Antibody mutations at the surface of a HEPN domain

The binder covers a largely helical patch of a HEPN domain-containing protein from the TACK group, where aromatic and aliphatic side chains lie among charged ones. It is an antibody Fv, with heavy (HC) and light (LC) chains each numbered sequentially. All structures and binding changes here are computed predictions, not measurements.

Target: MRSLSKTEELAIYSFIAYLASSARGLLIEPQIYGPFRCLDAISRFIDLLGKLGISSMYLNELKEDIDKGKYLLLYDEDKFKEFIINLNVRLAKKIKEYLSL

Starting design: VH: DVQLQESGPSLVKPSQTLSLTCSVTGDSSSSYSVSWIRKFPGNRLEYMGYVLFFGYPGYNPSLKSRISITRDTSKNQYYLDLNSVTTEDTATYYCANMSNGYWGQGTLVTVSA VL: DIVLTQSPATLSVTPGNSVSLSCRASQSIDTYLHWYQQKSHESPRLLIKAGNKRASGIPSRFSGSGSGTDFTLSINSVETEDFGMYFCQQYDDGFLTFGGGTKLEIK

Predicted structure:
């Protein structure tokens, strides 16, 4: 078990603060921003993991796909919803791999 | 329904800052984001950038050093600032919600000495 | 940057005839393409979403097809109100871009 540096602790608190700020914002934001903030939070969580020395090909690809897909909100709501549905299928398949072990 | 309306000066001198306002009215559920697009003489369209409801902007890289897109949270107004303009910035400027296809009527801005 | 190349630049047609407008992307954009119409002195109007889906209120004489790099807007039996500019626009990757446009004019 290793100690966290000040830089690592700042990264963790900044991510928690982002989630708290997002919760506050969603009290008044249009409903579609809920999904956007959740996708953005996943992307930021993957960044946080990287700062803590945790990474994988799967996480990098997931982040890349999310960073592209979250902006479908701006251009095509139907495609945005489809992206989220497919993302959930993809993640469920990944989790099942671990449950079968 | 959402209505978008651009306002601002129609004439700006070179080297000055072009400043436009987009006022958004109507159904509040459609106020997700505002984009700015311009149409040059000769009918070429350029996407300039956007700002999300909570003020997070994205800018066309070709304009990144000169452009600012902001939102006034109290007025449901969105602002475009384009610094250091030249005659090549003469265009009709539109604000729009791209996801539902609502565009303002556009405002012609001429940059001339 | 994804470049959209529209052809022809100008298309002259007699009302009642049918036309097809082409938009070619510099790389695959799947179906992430919209078509807009802009008549003189009007704002752009969304015609076709995601390559082939008519926007609300768009007449059935307008249709879109294609995916990947090659997209087509078809107008069956052109009416006089259809003359004007037509633009394609991609929203797949990079910053959003528009094609150069096709002018549809009376022959």
């Amino acid at each position: 078990m290793r100690s966290l540096s000040k830089t690592e602790e700042l990264a963790i608190y900044s991510f928690i603060a982002y989630l708290a700020s997002s919760a506050r914002g969603l009290l008044i934001e249009p409903q579609i921003y809920g999904p956007f903030r959740c996708l953005d939070a996943i992307s930021r969580f993957i960044d946080l993991l990287g700062k803590l020395g945790i990474s994988s090909m799967y996480l990098n690809e997931l982040k890349e796909d999310i960073d592209k897909g979250k902006y479908l909100l701006l251009y095509d709501e139907d495609k945005f919803k489809e992206f989220i549905i497919n993302l959930n299928v993809r993640l469920a398949k990944k989790i099942k791999e671990y449950l079968s072990l | 329904d959402v209505q978008l309306q651009e306002s601002g000066p129609s004439l700006v001198k070179p080297s000055q800052t072009l400043s436009l306002t987009c006022s958004v009215t109507g159904d509040s559920s459609s106020s997700y984001s505002v984009s700015w697009i311009r149409k040059f003489p000769g009918n070429r369209l350029e996407y300039m950038g956007y700002v999300l409801f909570f003020g997070y902007p994205g800018y066309n890289p070709s304009l990144k050093s000169r452009i600012s897109i902001t939102r006034d949270t109290s007025k449901n107004q969105y602002y475009l600032d384009l610094n250091s303009v030249t005659t090549e910035d003469t265009a009709t400027y539109y604000c729009a919600n791209m996801s539902n296809g609502y565009w303002g009527q556009g405002t012609l801005v001429t940059v001339s000495a | 940057d994804i470049v959209l190349t529209q052809s022809p630049a100008t298309l002259s047609v007699t009302p009642g005839n049918s036309v097809s407008l082409s938009c070619r992307a510099s790389q695959s954009i799947d179906t992430y393409l919209h078509w807009y119409q802009q008549k003189s002195h009007e704002s752009p109007r969304l015609l076709i979403k995601a390559g082939n889906k008519r926007a609300s209120g768009i007449p059935s004489r307008f249709s879109g097809s294609g995916s990947g790099t090659d997209f087509t807007l078809s107008i069956n039996s052109v009416e006089t109100e259809d003359f004007g500019m037509y633009f394609c626009q991609q929203y797949d990757d990079g910053f959003l871009t528009f094609g150069g446009g096709t002018k549809l004019e009376i022959k």

Initially, CDR-H1 and CDR-H2 surround target Y33, CDR-H3 and CDR-L3 meet target L74 and Y75, and the LC reaches target K68, D76 and K79. Each variant is built on the running best and compared with it. Its mutations carry forward only if it becomes the new running best.

1. HC Y32H + HC N100K + LC Y32I is predicted to impair binding. In CDR-H1, histidine keeps contact with target P30 but loses I32 and Y33, while the LC isoleucine gives up target L72. HC K100 gains a salt bridge to target E77, apparently too little compensation.

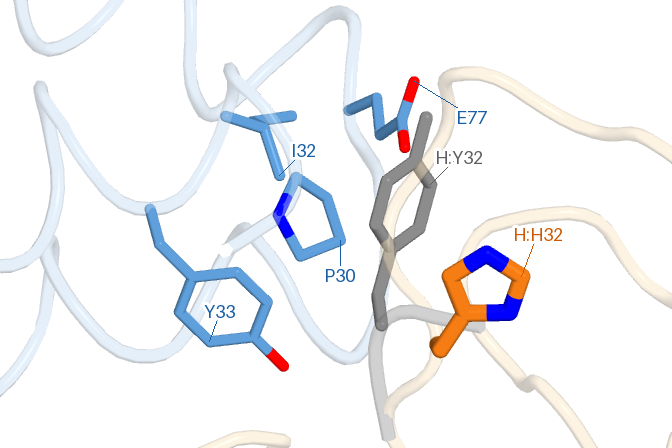
HC Y32H beside target P30, I32, Y33 and E77, with the old side chain gray, the new one orange and target residues blue. Throughout, dashed lines are the polar contacts of just the one model drawn; the text counts only contacts that most of the models share.

2. HC F54D + LC A50P is predicted to be very harmful. HC F54 lay against target E29, Y33, F36 and R37, whereas LC A50 only grazed D76 and K79. The variant cannot be placed reliably on the target, so contacts cannot explain the loss.

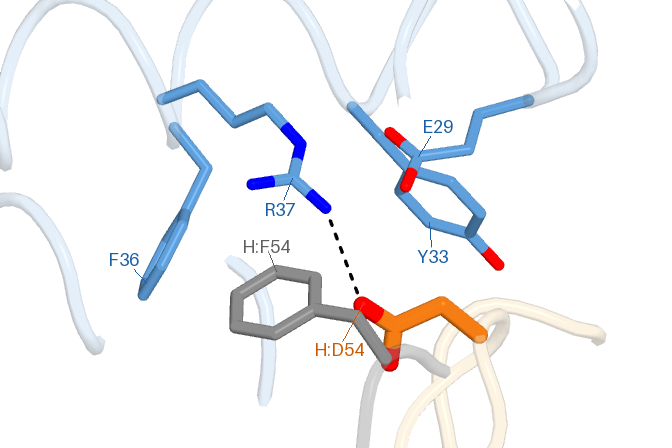
HC F54D with target E29, Y33, F36 and R37.

3. With HC Y32F + HC S99I + LC A50Q, binding is predicted to be impaired. Isoleucine extends CDR-H3 contact to target L73 and E77, and glutamine hydrogen-bonds to target D76. However, HC F32 retains only its backbone bond to target Y33, and LC H34 loses D76. Added contacts do not guarantee a better interface.

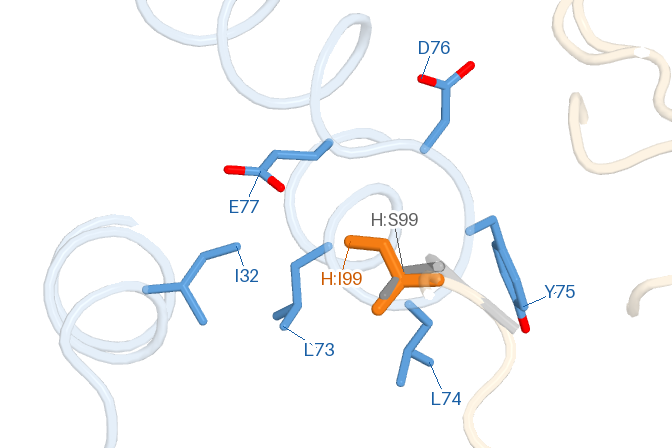
HC S99I with target L73, L74, Y75 and E77.

4. LC T31D + LC D92Y + LC L96S is predicted to improve binding and becomes the running best. In CDR-L1, aspartate turns a hydrogen bond with target K79 into a salt bridge. In CDR-L3, tyrosine trades a salt bridge with target K68 for packing, which a lysine's long hydrocarbon stem allows. Serine stays against target Y75 and adds a backbone hydrogen bond. Any of these may contribute.

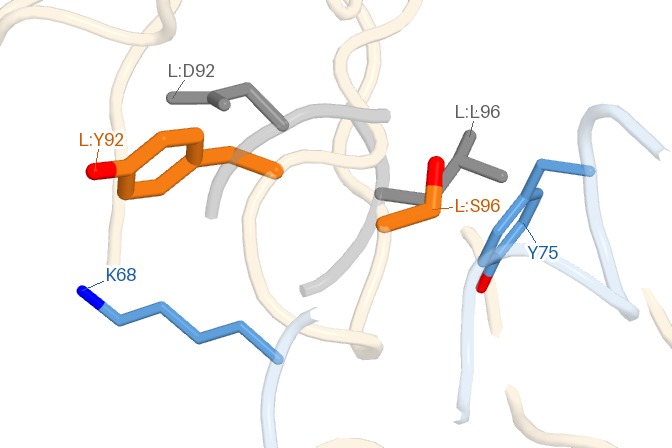
LC L96S and LC D92Y with target K68 and Y75.

5. HC Y56F + LC D93Y + LC S96L is predicted to be harmful. HC position 56 remains peripheral, and LC Y93 gains contact with target K68. Restoring leucine, though, coincides with the loss of backbone hydrogen bonds from LC positions 94 and 96 to target Y75, perhaps because its bulk shifts the loop.

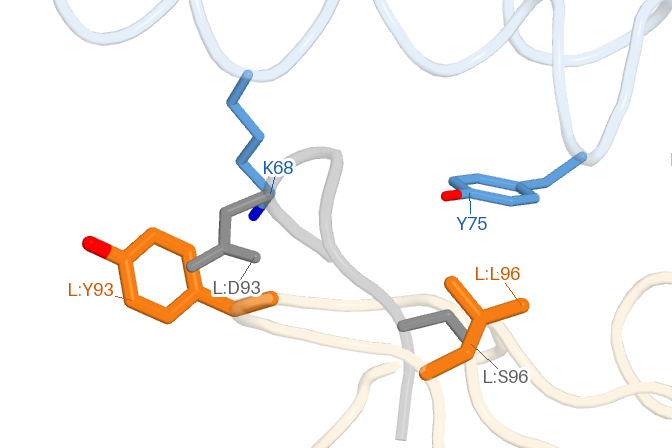
LC S96L and LC D93Y with target K68 and Y75.

6. Impaired binding is predicted for HC Y32W + HC Y56H + LC Y91V. Tryptophan loses the tyrosine's hydrogen bonds to target Y33 and E77, and histidine makes no lasting contact. LC Y91 spanned target L72, Y75 and D76, hydrogen-bonding to the last. Valine, short and without a hydroxyl, reaches only Y75.

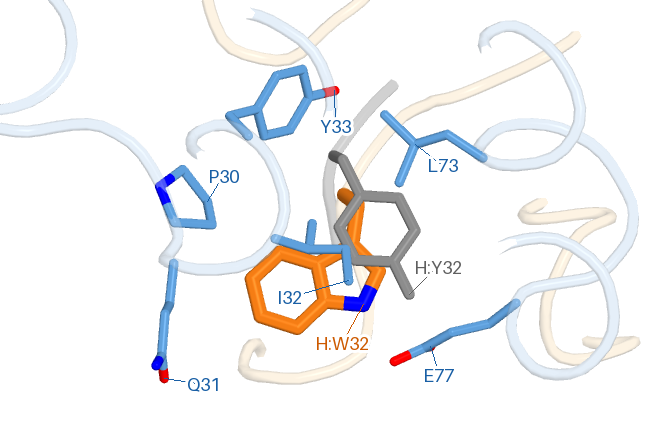
HC Y32W with target P30, I32, Y33, L73 and E77.

7. HC F53T + LC Y32F + LC S96D is predicted to impair binding severely. Threonine hydrogen-bonds to target Y33 but lacks the ring that covered E29 and P30. LC F32 preserves the old contacts. Aspartate loses the backbone bond to target Y75 and puts a charge against that aromatic residue, plausibly at a cost in lost hydration.

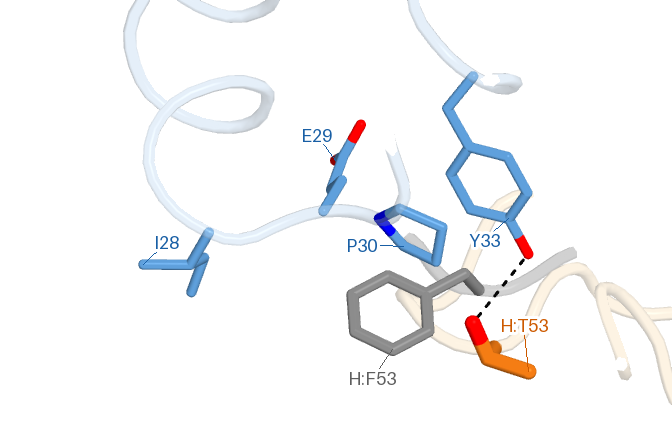
HC F53T with target I28, E29, P30 and Y33.

8. HC M98W + HC S99Y + LC F95M is predicted to be harmful. Both larger CDR-H3 residues lose contact with target Y75. HC Y99 reaches target L73, D76 and E77 instead, forfeiting the backbone-to-backbone hydrogen bond with L74. LC position 95 stays marginal. The CDR-H3 loop may lack room for these rings.

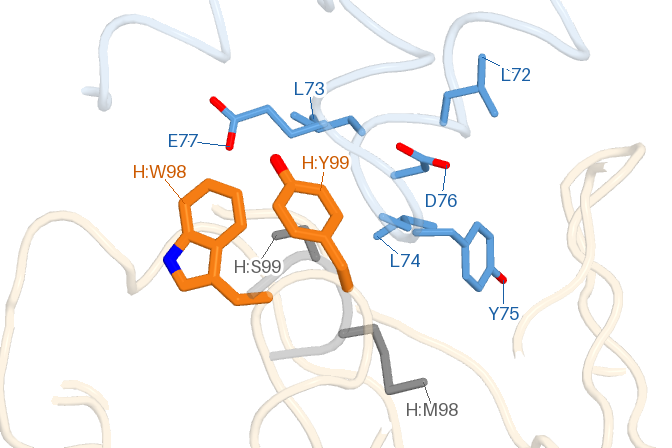
HC S99Y and HC M98W with target L73, L74, Y75, D76 and E77.

9. For HC Y32F + LC Y32A + LC S96L, the prediction is severely impaired binding. Phenylalanine loses the hydrogen bond to target E77, while alanine removes the ring that lay against target L72 and K79. Target Y75 loses its backbone bond with LC position 96 and its contacts with HC Y47 and M98, so the damage is widespread.

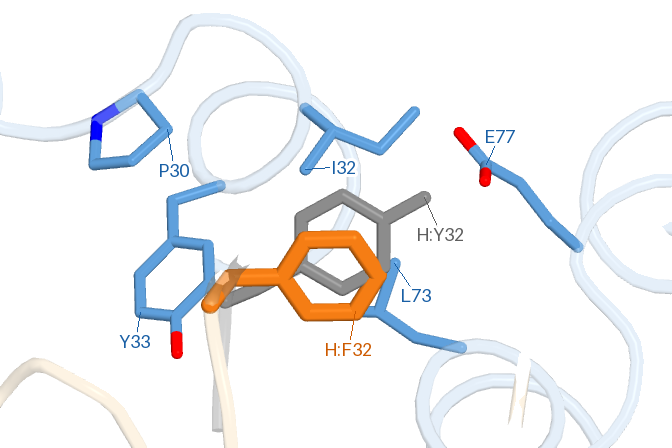
HC Y32F with target P30, I32, Y33, L73 and E77.

10. LC D31I + LC K49G is predicted to be very harmful. LC D31 formed a salt bridge with target K79, and framework residue LC K49 formed one with target D78. No dependable pose emerges, but neither replacement carries a charge, so lost charge pairing is a reasonable suspect.

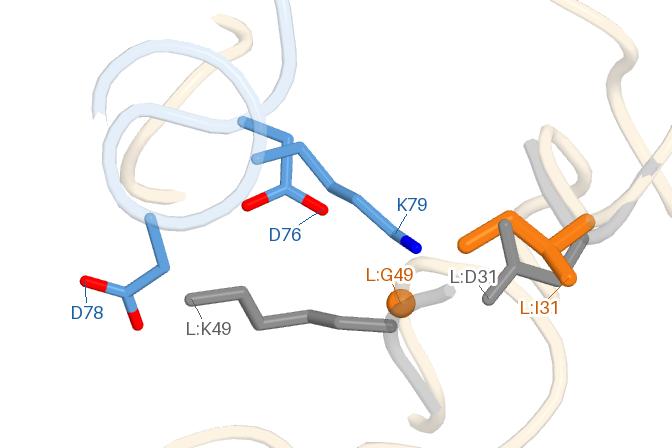
LC K49G and LC D31I, laid onto the earlier design's pose, with target D76, D78 and K79.

11. HC Y32F + HC S99L + LC K49H is predicted to impair binding. HC F32 now only brushes target Y33. Leucine keeps the backbone bond to target L74 but leaves Y75, which also loses backbone bonds with CDR-L3. Histidine exchanges the salt bridge to target D78 for a hydrogen bond to D76.

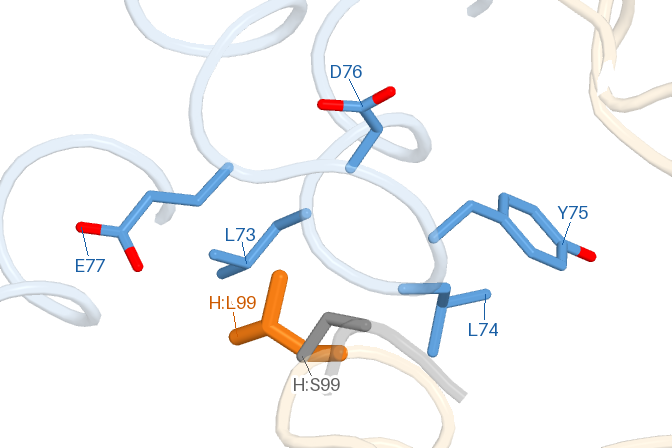
HC S99L with target L74, Y75, D76 and E77.

12. HC F54D + LC S96A is predicted to be harmless, leaving the running best in place. Alanine preserves the packing and backbone bond at target Y75, so the serine hydroxyl seems dispensable. Aspartate gives up the ring's broad contact and merely grazes target R37, a tolerance the contacts do not explain. This casts suspicion on LC A50P in variant 2, although the background differs.

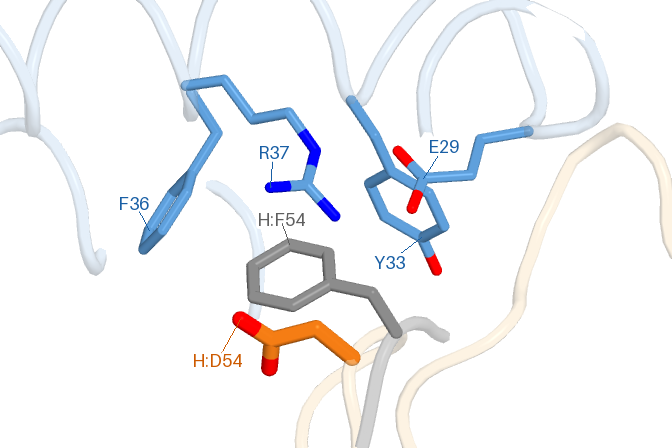
HC F54D with target E29, Y33, F36 and R37.

13. LC K49Y + LC Y91E + LC F95M is predicted to impair binding greatly. The variant has no well-defined pose, so any explanation is tentative. It removes the lysine paired with target D78 and puts an acid where tyrosine hydrogen-bonded to target D76, inviting repulsion.

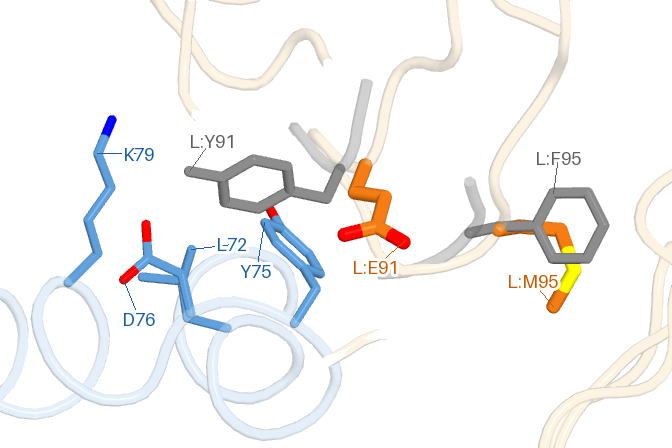
LC Y91E and LC F95M with target L72, Y75, D76 and K79.

14. Severe harm is predicted for LC Y91R + LC Y92D. The tyrosines covered target L72, Y75, D76 and K68, and their replacements cannot be positioned with confidence. Since LC D92 was accommodated in the starting design, arginine is the likelier cause, even though its charge complements target D76.

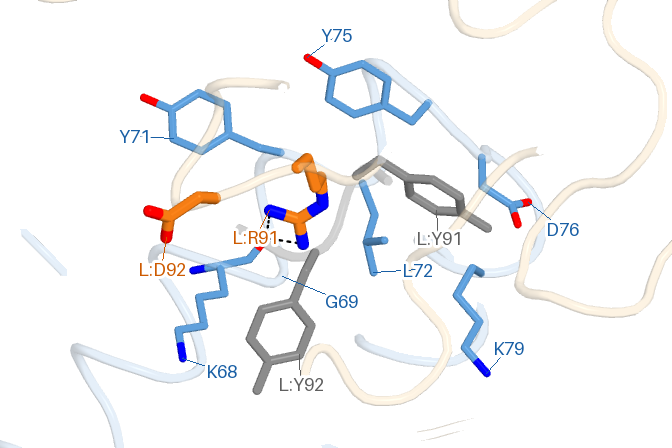
LC Y91R and LC Y92D with target K68, L72, Y75 and D76.

15. HC F53Y + LC G94V is predicted to be helpful and becomes the running best. Tyrosine preserves the CDR-H2 contacts with target E29, P30 and Y33. Valine keeps the backbone bond to target Y75 and adds nonpolar contact with Y71, while HC Y47 loses a hydrogen bond to Y75. The new packing may explain the gain, but neither mutation is tested alone.

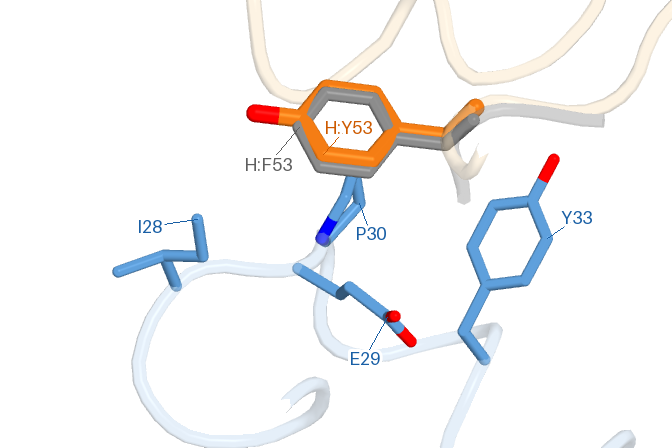
HC F53Y with target I28, E29, P30 and Y33.

16. HC Y32S + LC S96P is predicted to leave binding about the same and is not kept. HC Y32 by now contacts only target P30, so serine has little to lose. Proline, which lacks a backbone NH, drops the bond to target Y75 but stays against it, and HC Y47 regains its hydrogen bond there, perhaps compensating.

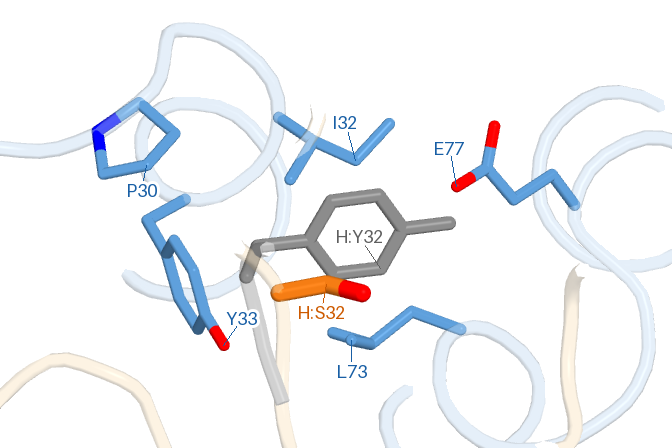
HC Y32S with target P30 and Y33.

17. HC Y50F + LC K53A is predicted to be harmless and is not carried forward. Phenylalanine still lies against target Y71 and L74, suggesting that the hydroxyl adds little. In CDR-L2, alanine removes both a salt bridge with target E82 and a like charge near target K79, effects that may cancel.

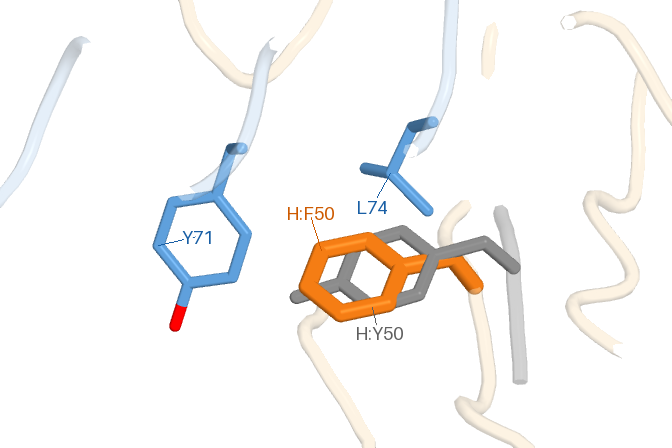
HC Y50F with target Y71 and L74.

18. HC Y53E + LC S96D is predicted to be very harmful. Glutamate retains target Y33 but loses P30 and E29, which may repel it. Aspartate again loses the backbone bond to target Y75, and LC K49 loses its bridge to target D78. As in variant 7, ring loss and added charge come together and cannot be separated.

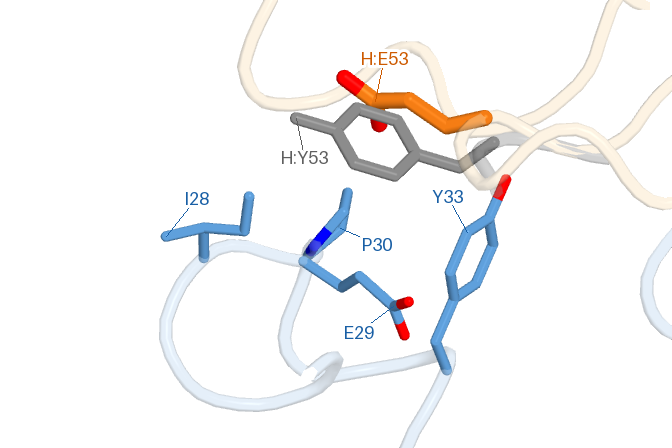
HC Y53E with target I28, E29, P30 and Y33.

The best design overall is variant 15, which carries HC F53Y + LC T31D + LC D92Y + LC G94V + LC L96S. It is predicted to bind far better than the starting design, with moderate confidence in the modelled interface.

Final design: VH: DVQLQESGPSLVKPSQTLSLTCSVTGDSSSSYSVSWIRKFPGNRLEYMGYVLYFGYPGYNPSLKSRISITRDTSKNQYYLDLNSVTTEDTATYYCANMSNGYWGQGTLVTVSA VL: DIVLTQSPATLSVTPGNSVSLSCRASQSIDDYLHWYQQKSHESPRLLIKAGNKRASGIPSRFSGSGSGTDFTLSINSVETEDFGMYFCQQYYDVFSTFGGGTKLEIK

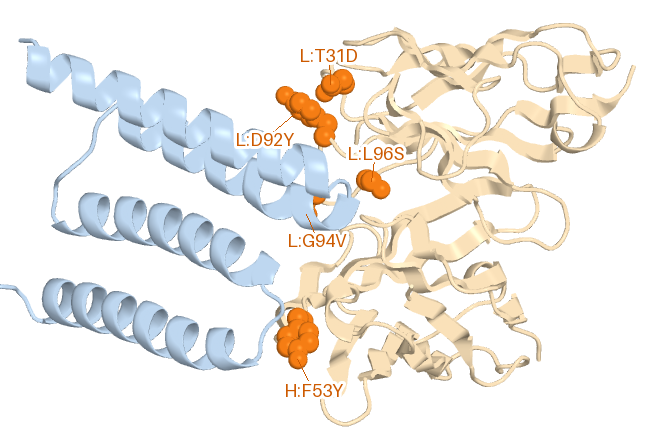
The final complex, with the target pale blue, the binder pale orange and side chains that differ from the start as orange spheres.

The predictions favor a binder that encloses target Y75 with packing and backbone hydrogen bonds. Around it, they favor tyrosine at LC 91, methionine at HC 98, serine at HC 99, valine at LC 94 and a compact, uncharged residue at LC 96. They also favor aromatic rings at HC 53 over target P30 and Y33, HC 50 over Y71 and L74, LC 32 over L72 and K79, and LC 92 against K68. At the charged edge, the preferred pairs are LC D31 with target K79 and LC K49 with target D78.

HC 32, HC 54 and LC 53 appear more forgiving in the later designs. The changes to avoid, though seen only in combination, are bulk at HC 98 or 99, leucine or aspartate at LC 96, proline at LC 50, loss of the ring at HC 53 or LC 91, and removal of the salt bridges made by LC D31 and K49.